# A nanobody against a bacterial archease domain

The surface covered by this nanobody lay on a bacterial archease domain-containing protein. It consisted mostly of a long loop mixing hydrophobic and acidic side chains, bordered by the end of a helix and by nearby strands.

Target sequence: MKRYTEFEHTADIGVDIYGRTRAELFQNAGYALFNSMINVVAITPIVVRTVKINSEDSELLLMNWLRELLYLFSIHQEVYAEFTIDTLRADALEATIKGEPLDLEKHQFHTEIKAITYHQFSVTHKHGRWKARVIFDV

Starting nanobody: QVQLQESGGGLVQPGGSLRLSCAASGSTFSSLIMGWYRQAPGKQRELVAAIFPRGRTGYADSVKGRFTISRDNAKNTVYLQMNSLKPEDTAVYYCTAKYFGSLGTYWGQGTQVTVSS

The predicted pose of the binder on its target:
């Protein structure tokens, strides 16, 4: 089962993200974010960070997760390859992420992502499967 | 081919400031990811700061709050403003440039920064 697929959306990057569970959806969303910017296979996961997110709106928890990941990339100059949801509630999560310091020699960038947008953002659960649609502003 | 020339290195006292410059030629400068690496004697090269074409910046934890990377696309120049310098900032500083999707990174010759009484 694919973690995510790209879809055509003007100049931005659109992704459809899949999961058999809600936790797997969030893990695959983190992967989709970083693999859209960098070839995640090139990242050696030697730095470990824990992440805690609380969201006032449970429908925006995935959005807040992706925004936090993009923020951590910016503030620590680190790239991440592994995303593990340790606990997940309707409006909160705790996660462990693994990656390494950015190295422009090692990490080949595909594009720069400026933001995670609300445009067409959705999270659905139908027929035992989770799907999210997200557009990355590039 | 991108060619890079650093300037602004030198000897400075602890707590002092220095501004490094790197002039780029032979390319569309505004599309380059620009970076500064440093290498101290006996240590591995480390990425100190990076600035992306759309203005996103990143810093190594050891320099965050003290160093600022910026770019002037009209002058094809990237800068590293280094404030509150410490002896451990002593290193050769290298300017780098890279296109998105490129396999290779362009390197300058390096400029020495020495922080000492």
């Amino acid at each position: 089962m694919k973690r995510y697929t790209e879809f055509e959306h003007t100049a931005d990057i659109g992704v459809d993200i899949y999961g058999r569970t809600r936790a797997e959806l969030f893990q695959n969303a983190g992967y989709a974010l970083f693999n859209s910017m960098i070839n995640v296979v090139a990242i050696t996961p030697i730095v470990v960070r824990t992440v805690k997110i609380n969201s006032e709106d449970s429908e925006l928890l995935l959005m807040n997760w992706l925004r936090e990941l993009l923020y951590l990339f910016s503030i620590h100059q680190e790239v991440y390859a592994e995303f593990t949801i340790d606990t997940l509630r309707a409006d909160a999560l705790e996660a462990t992420i693994k990656g390494e310091p950015l190295d422009l020699e090692k990490h080949q960038f595909h594009t720069e992502i400026k933001a995670i947008t609300y445009h067409q953002f959705s999270v659905t659960h139908k027929h035992g499967r989770w799907k999210a649609r997200v557009i990355f502003d590039v | 081919q991108v060619q890079l020339q650093e300037s602004g290195g030198g000897l400075v006292q602890p707590g002092g400031s220095l501004r490094l410059s790197c002039a780029a030629s032979g390319s569309t400068f505004s599309s380059l990811i620009m970076g500064w690496y440093r290498q101290a004697p006996g240590k591995q090269r480390e990425l100190v700061a990076a600035i992306f074409p759309r203005g996103r910046t990143g810093y190594a934890d050891s320099v965050k709050g003290r160093f600022t990377i910026s770019r002037d696309n009209a002058k094809n120049t990237v800068y590293l403003q280094m404030n509150s310098l410490k002896p451990e900032d002593t290193a050769v500083y290298y300017c780098t440039a890279k296109y998105f999707g490129s396999l290779g990174t362009y390197w300058g010759q390096g400029t020495q920064v020495t922080v000492s009484s």

Numbering is sequential along each chain and follows no antibody scheme. All structures and binding changes were computed, and none was measured in the laboratory. Each mutant was made from the best design so far and compared with it.

## S102T

With S102T in CDR3, predicted affinity held steady. The serine backbone had hydrogen-bonded to target Q108, whereas threonine only grazed that residue. The bond seemed to matter little, and serine was retained.

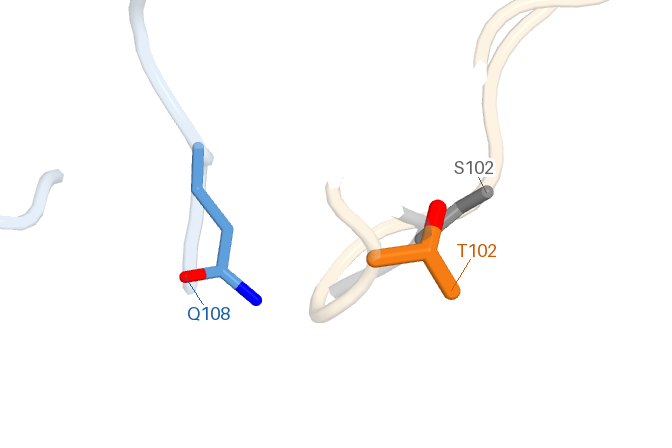
S102T beside target Q108, with the old side chain in gray, the new one in orange and the target in blue. These views use one predicted model apiece and draw its polar contacts as dashes; some don't hold up in repeat predictions, and the text doesn't count them.

## G58P

G58P in CDR2 made the nanobody a better predicted binder. Glycine had scarcely reached target S74 and Q77. Proline rested against both, as well as target F73 and L102, and its backbone hydrogen-bonded to Q77 in place of binder Y59. The ring probably filled vacant space between helix and loop. This mutant became the best design so far.

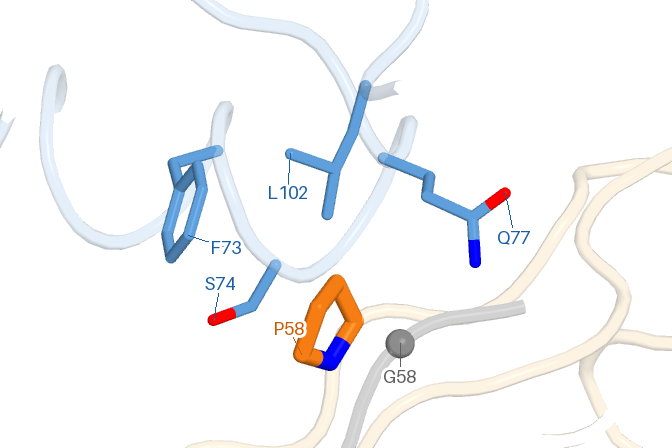
G58P with target F73, S74, Q77 and L102.

## G35I

Once G35I was in CDR1, computed affinity was far lower. Isoleucine pressed against target L104, which glycine had only brushed, but binder I33 lost its contacts with target L104 and F109, and binder Y37 its hydrogen bond to target D103. The branched side chain may have wedged its neighbours away from the loop. Glycine stayed.

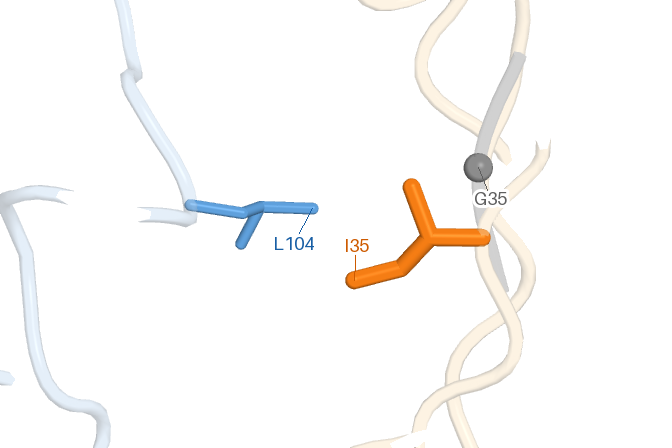
G35I next to target L104.

## G101D

Following G101D in CDR3, the nanobody was predicted to bind about as strongly as before. Aspartate preserved glycine's backbone hydrogen bonds to target Q108 and F109 and added a bond to target H110. That bond perhaps only repaid the cost of taking water from the carboxylate. The substitution was not kept.

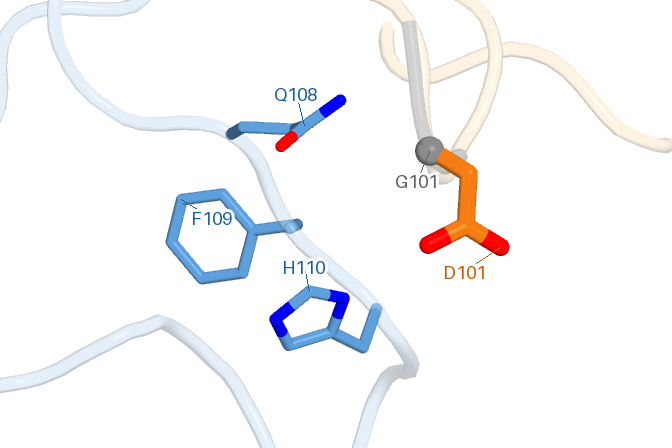
G101D with target Q108, F109 and H110.

## P58Q

With P58Q, modelled affinity hardly moved, although the nanobody adopted a different pose. Proline had lain against target F73, S74, Q77 and L102; glutamine instead hydrogen-bonded to target D103 and the backbone of L104. One arrangement apparently made up for the other, and proline remained.

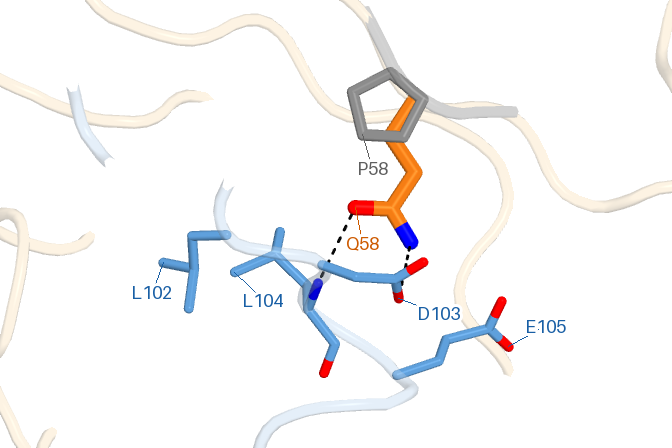
P58Q near target L102, D103, L104 and E105, with the old binder laid onto the new pose.

## F52Y

F52Y in CDR2 made predicted binding far worse. Phenylalanine had nestled against target F73, F109 and E112, while the mutant could not be placed reliably on the target. The added hydroxyl plausibly lacked either room or a bonding partner in this largely nonpolar site. The mutant was dropped.

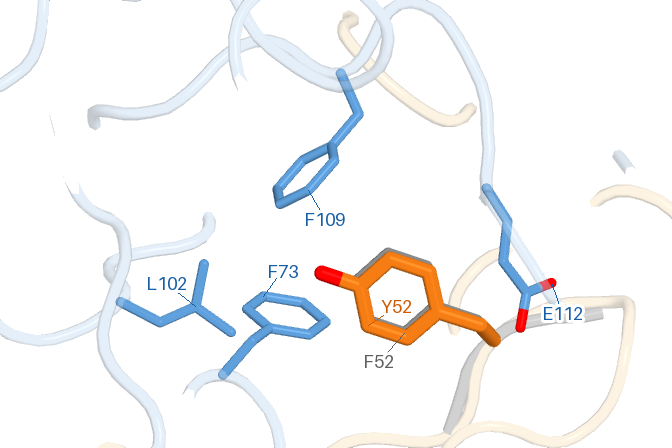
F52Y laid onto the earlier design's pose, with target F73, L102, F109 and E112.

## Y99R

Once Y99R was in CDR3, predicted affinity was higher. Neither tyrosine nor arginine touched the target consistently. Elsewhere, binder R54 ceased to lean on target V138, and binder P58 on target L102, so the contacts did not explain the gain. G58P/Y99R became the best design so far.

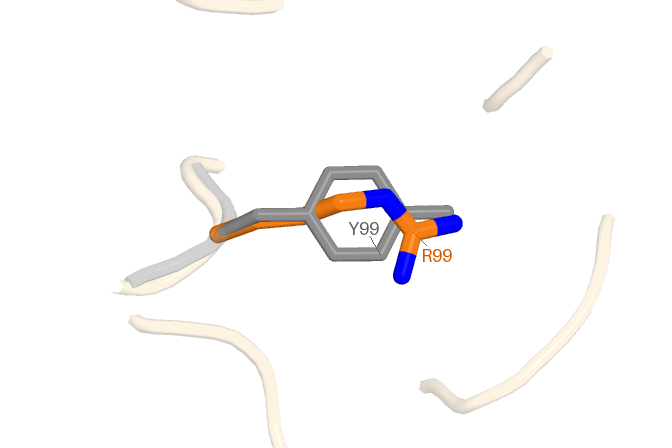
Y99R, with no target residue close enough to be drawn.

## A50L

Following A50L in CDR2, the nanobody was expected to bind more weakly. Alanine had made only glancing contact with target Q77 and L104. Leucine settled against target L102 and L104, but binder I33 and L47 both lost hold of L104. The extra bulk seemed to displace existing packing, and alanine was retained.

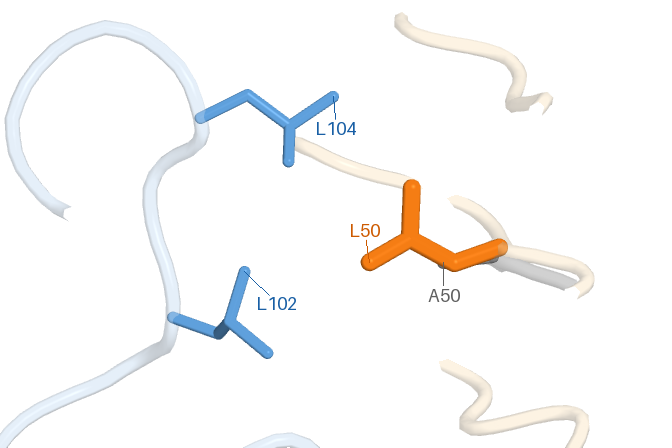
A50L with target L102 and L104.

## R56Y

With R56Y in CDR2, computed affinity rose. Arginine had stretched along target L70, F73 and S74, hydrogen-bonding to S74 and the backbones of target I113 and K114. Tyrosine gave up those bonds, kept a backbone bond to target E112, and lay against target F73, S74 and L102.

Nearby, binder F52 gained contact with target L104 and binder P58 regained target L102, while binder I33 left the loop and binder Y37 switched its hydrogen bond from target D103 to E105. An aromatic ring probably suited the hydrophobic patch between helix and loop better than a flexible, charged chain. R56Y/G58P/Y99R was carried forward.

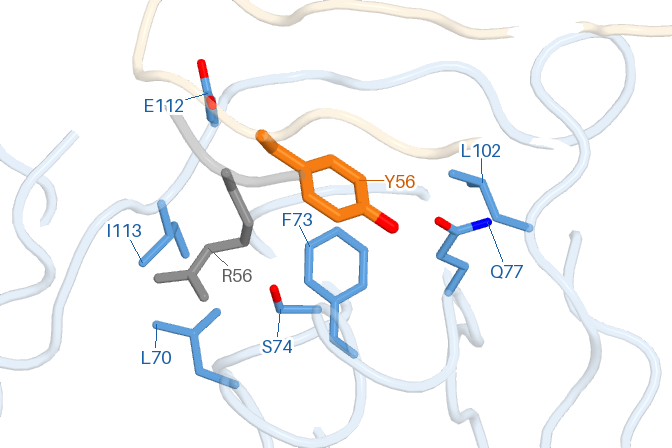
R56Y among target L70, F73, S74, Q77, L102, E112 and I113.

## P58D

P58D made the nanobody a far worse predicted binder. Proline had sat against target Q77 and L102, and no dependable complex emerged with aspartate. Since neutral glutamine had been tolerated in an earlier design, the likelier problem was negative charge beside a leucine and an acidic loop, more than loss of the ring. Proline stayed.

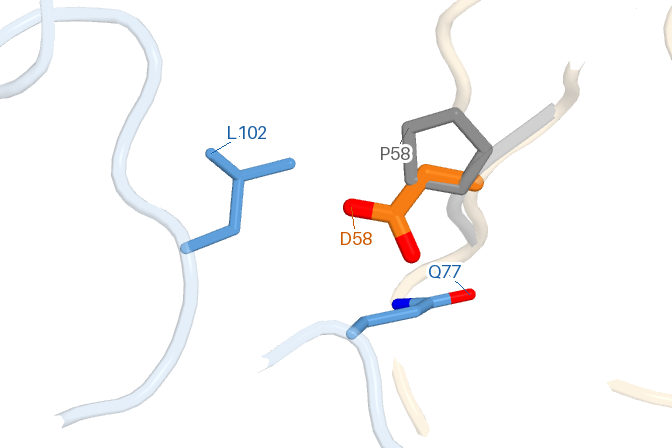
P58D laid onto the earlier design's pose, with target Q77 and L102.

## F52R

Once F52R was in the sequence, expected affinity was much lower. Phenylalanine had by now been touching target L104, F109 and E112, and with arginine the binding geometry became uncertain. Burying a charge among hydrophobic residues presumably cost more than pairing with E112 could return. The substitution was discarded.

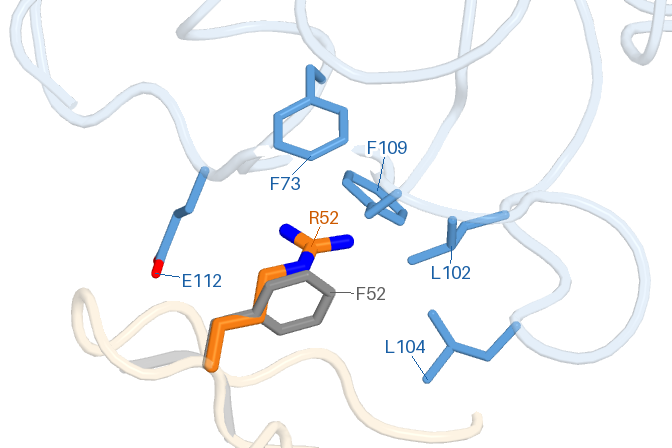
F52R laid onto the earlier design's pose, with target F73, L102, L104, F109 and E112.

## G101D on R56Y/G58P/Y99R

Following G101D in this newer background, modelled binding was about as strong as before. Aspartate kept glycine's main-chain bond to target F109, and added a backbone bond to target Q108 and a hydrogen bond to target H110. Extra polar contacts here again brought no clear benefit, so glycine remained.

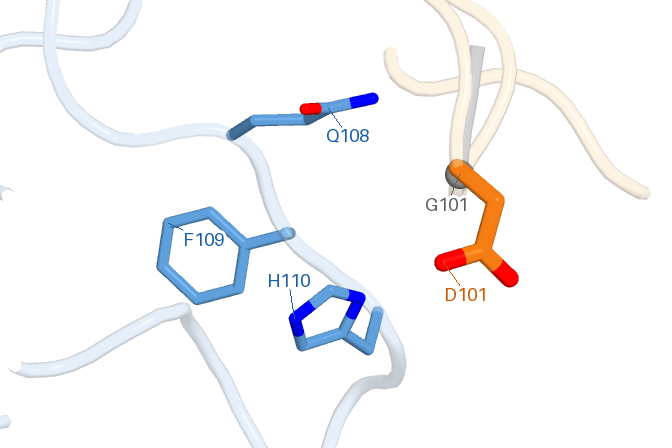
G101D alongside target Q108, F109 and H110.

## F52L

With F52L, predicted affinity fell. Leucine maintained the contacts with target F109 and E112 but no longer reached target L104. The loss was milder than with tyrosine or arginine, suggesting that a nonpolar side chain preserved the site while the phenyl ring filled it more fully. Phenylalanine was kept.

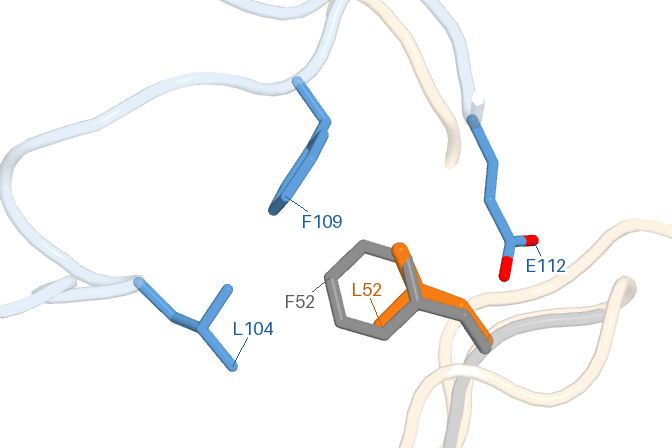
F52L with target L104, F109 and E112.

## Y56Q

Y56Q made computed binding far worse. Glutamine touched target F73 and E112 and hydrogen-bonded to the backbone of target I113, but surrendered tyrosine's contacts with target S74 and L102. Binder F52 also lost target L104, and binder P58 lost target L102. Glutamine seemed to offer neither the broad face of tyrosine nor the reach of arginine, and it was not adopted.

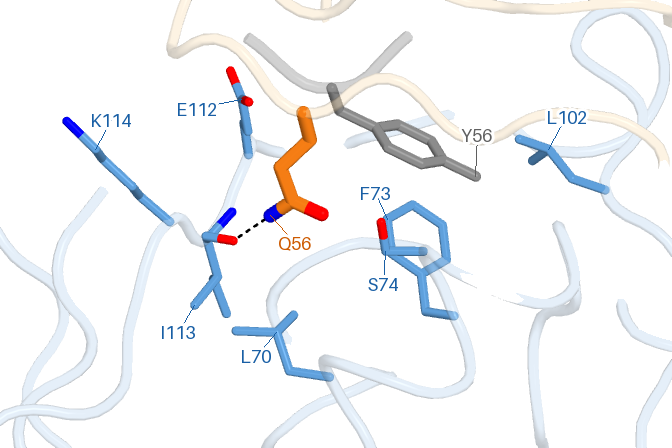
Y56Q among target L70, F73, S74, L102, E112, I113 and K114.

## Y59K

Once Y59K was in CDR2, predicted affinity was essentially unchanged. Both residues bonded to target Q77 through their backbone, which probably made the side chain unimportant. Tyrosine stayed.

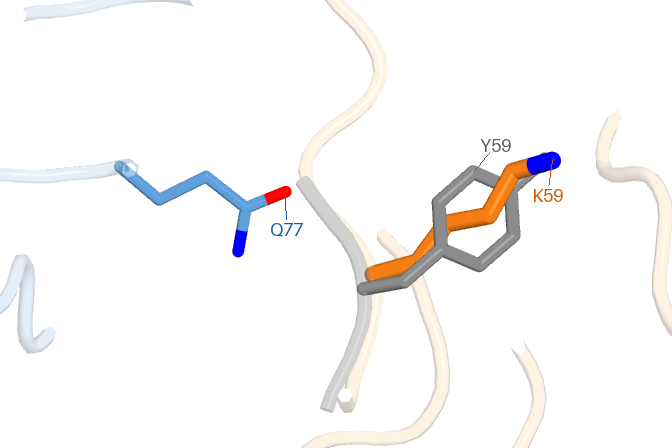
Y59K beside target Q77.

## T57Q

Following T57Q in CDR2, the nanobody was expected to bind much as before. Threonine and glutamine alike only skimmed target Q77, apparently leaving little to gain or lose. Threonine was retained.

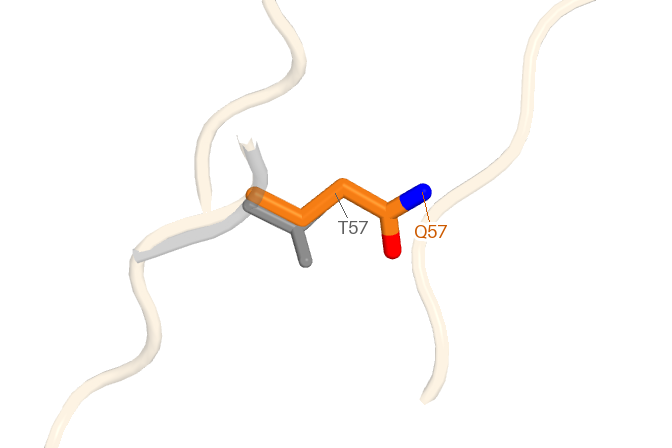
T57Q, with no target residue near enough to be drawn.

## F52Q

With F52Q, modelled affinity fell sharply. The ring that had met target L104, F109 and E112 was gone, and the mutant had no well-defined placement. Like the other substitutions here, this pointed to a need for a large, nonpolar side chain. The mutant was set aside.

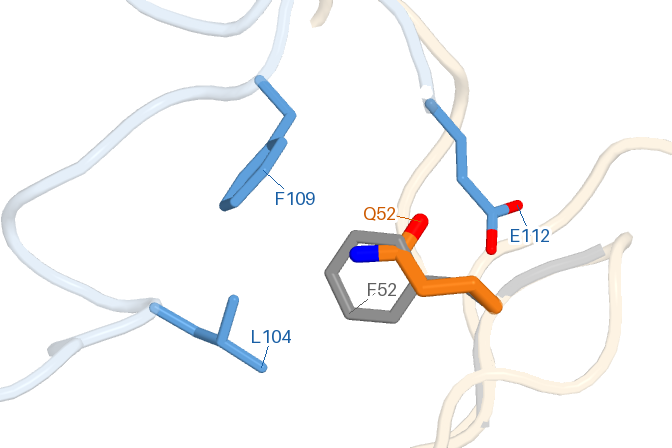
F52Q laid onto the earlier design's pose, with target L104, F109 and E112.

## The final design

The best design overall was R56Y/G58P/Y99R. It was predicted to bind far better than the starting nanobody, and its interface was modelled with confidence.

Final sequence: QVQLQESGGGLVQPGGSLRLSCAASGSTFSSLIMGWYRQAPGKQRELVAAIFPRGYTPYADSVKGRFTISRDNAKNTVYLQMNSLKPEDTAVYYCTAKRFGSLGTYWGQGTQVTVSS

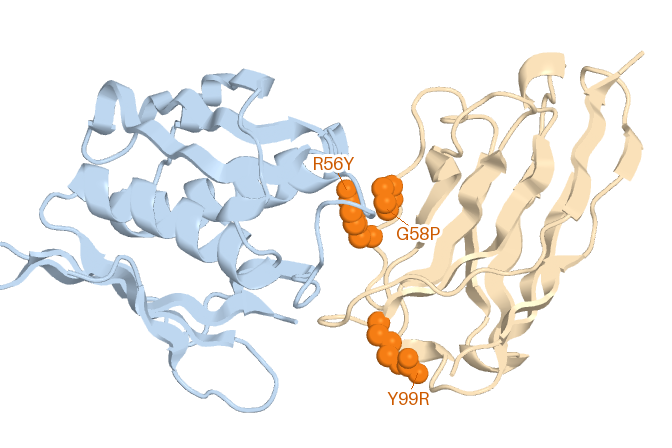
The final complex, with the target in pale blue, the binder in pale orange and the side chains changed by R56Y/G58P/Y99R as orange spheres.

## What this target wants from a binder

The predictions favored a cluster of rings in CDR2 covering target F73, L102, L104 and F109. Binder position 52 did best with phenylalanine, and even an added hydroxyl was very costly. Position 56 preferred tyrosine, bridging helix and loop. At 58, proline improved on glycine, and glutamine matched it in a different pose. Arginine was favored at 99, for reasons the contacts did not reveal.

Around this core, binder R54 formed a salt bridge with target D137, binder F100 lay along target F109 to E112, and framework residues Y37 and L47 met target E105 and L104, respectively. These positions were never varied, so their preferences remained unknown.

The predictions argued against polar or charged groups at binder position 52, glutamine at 56, aspartate at 58, and added bulk at 35 or 50, where small residues seemed to leave room for target L104. The substitutions tried at 57, 59, 101 and 102 made little difference. Overall, well-fitted hydrophobic packing appeared to do more for predicted affinity than additional hydrogen bonds.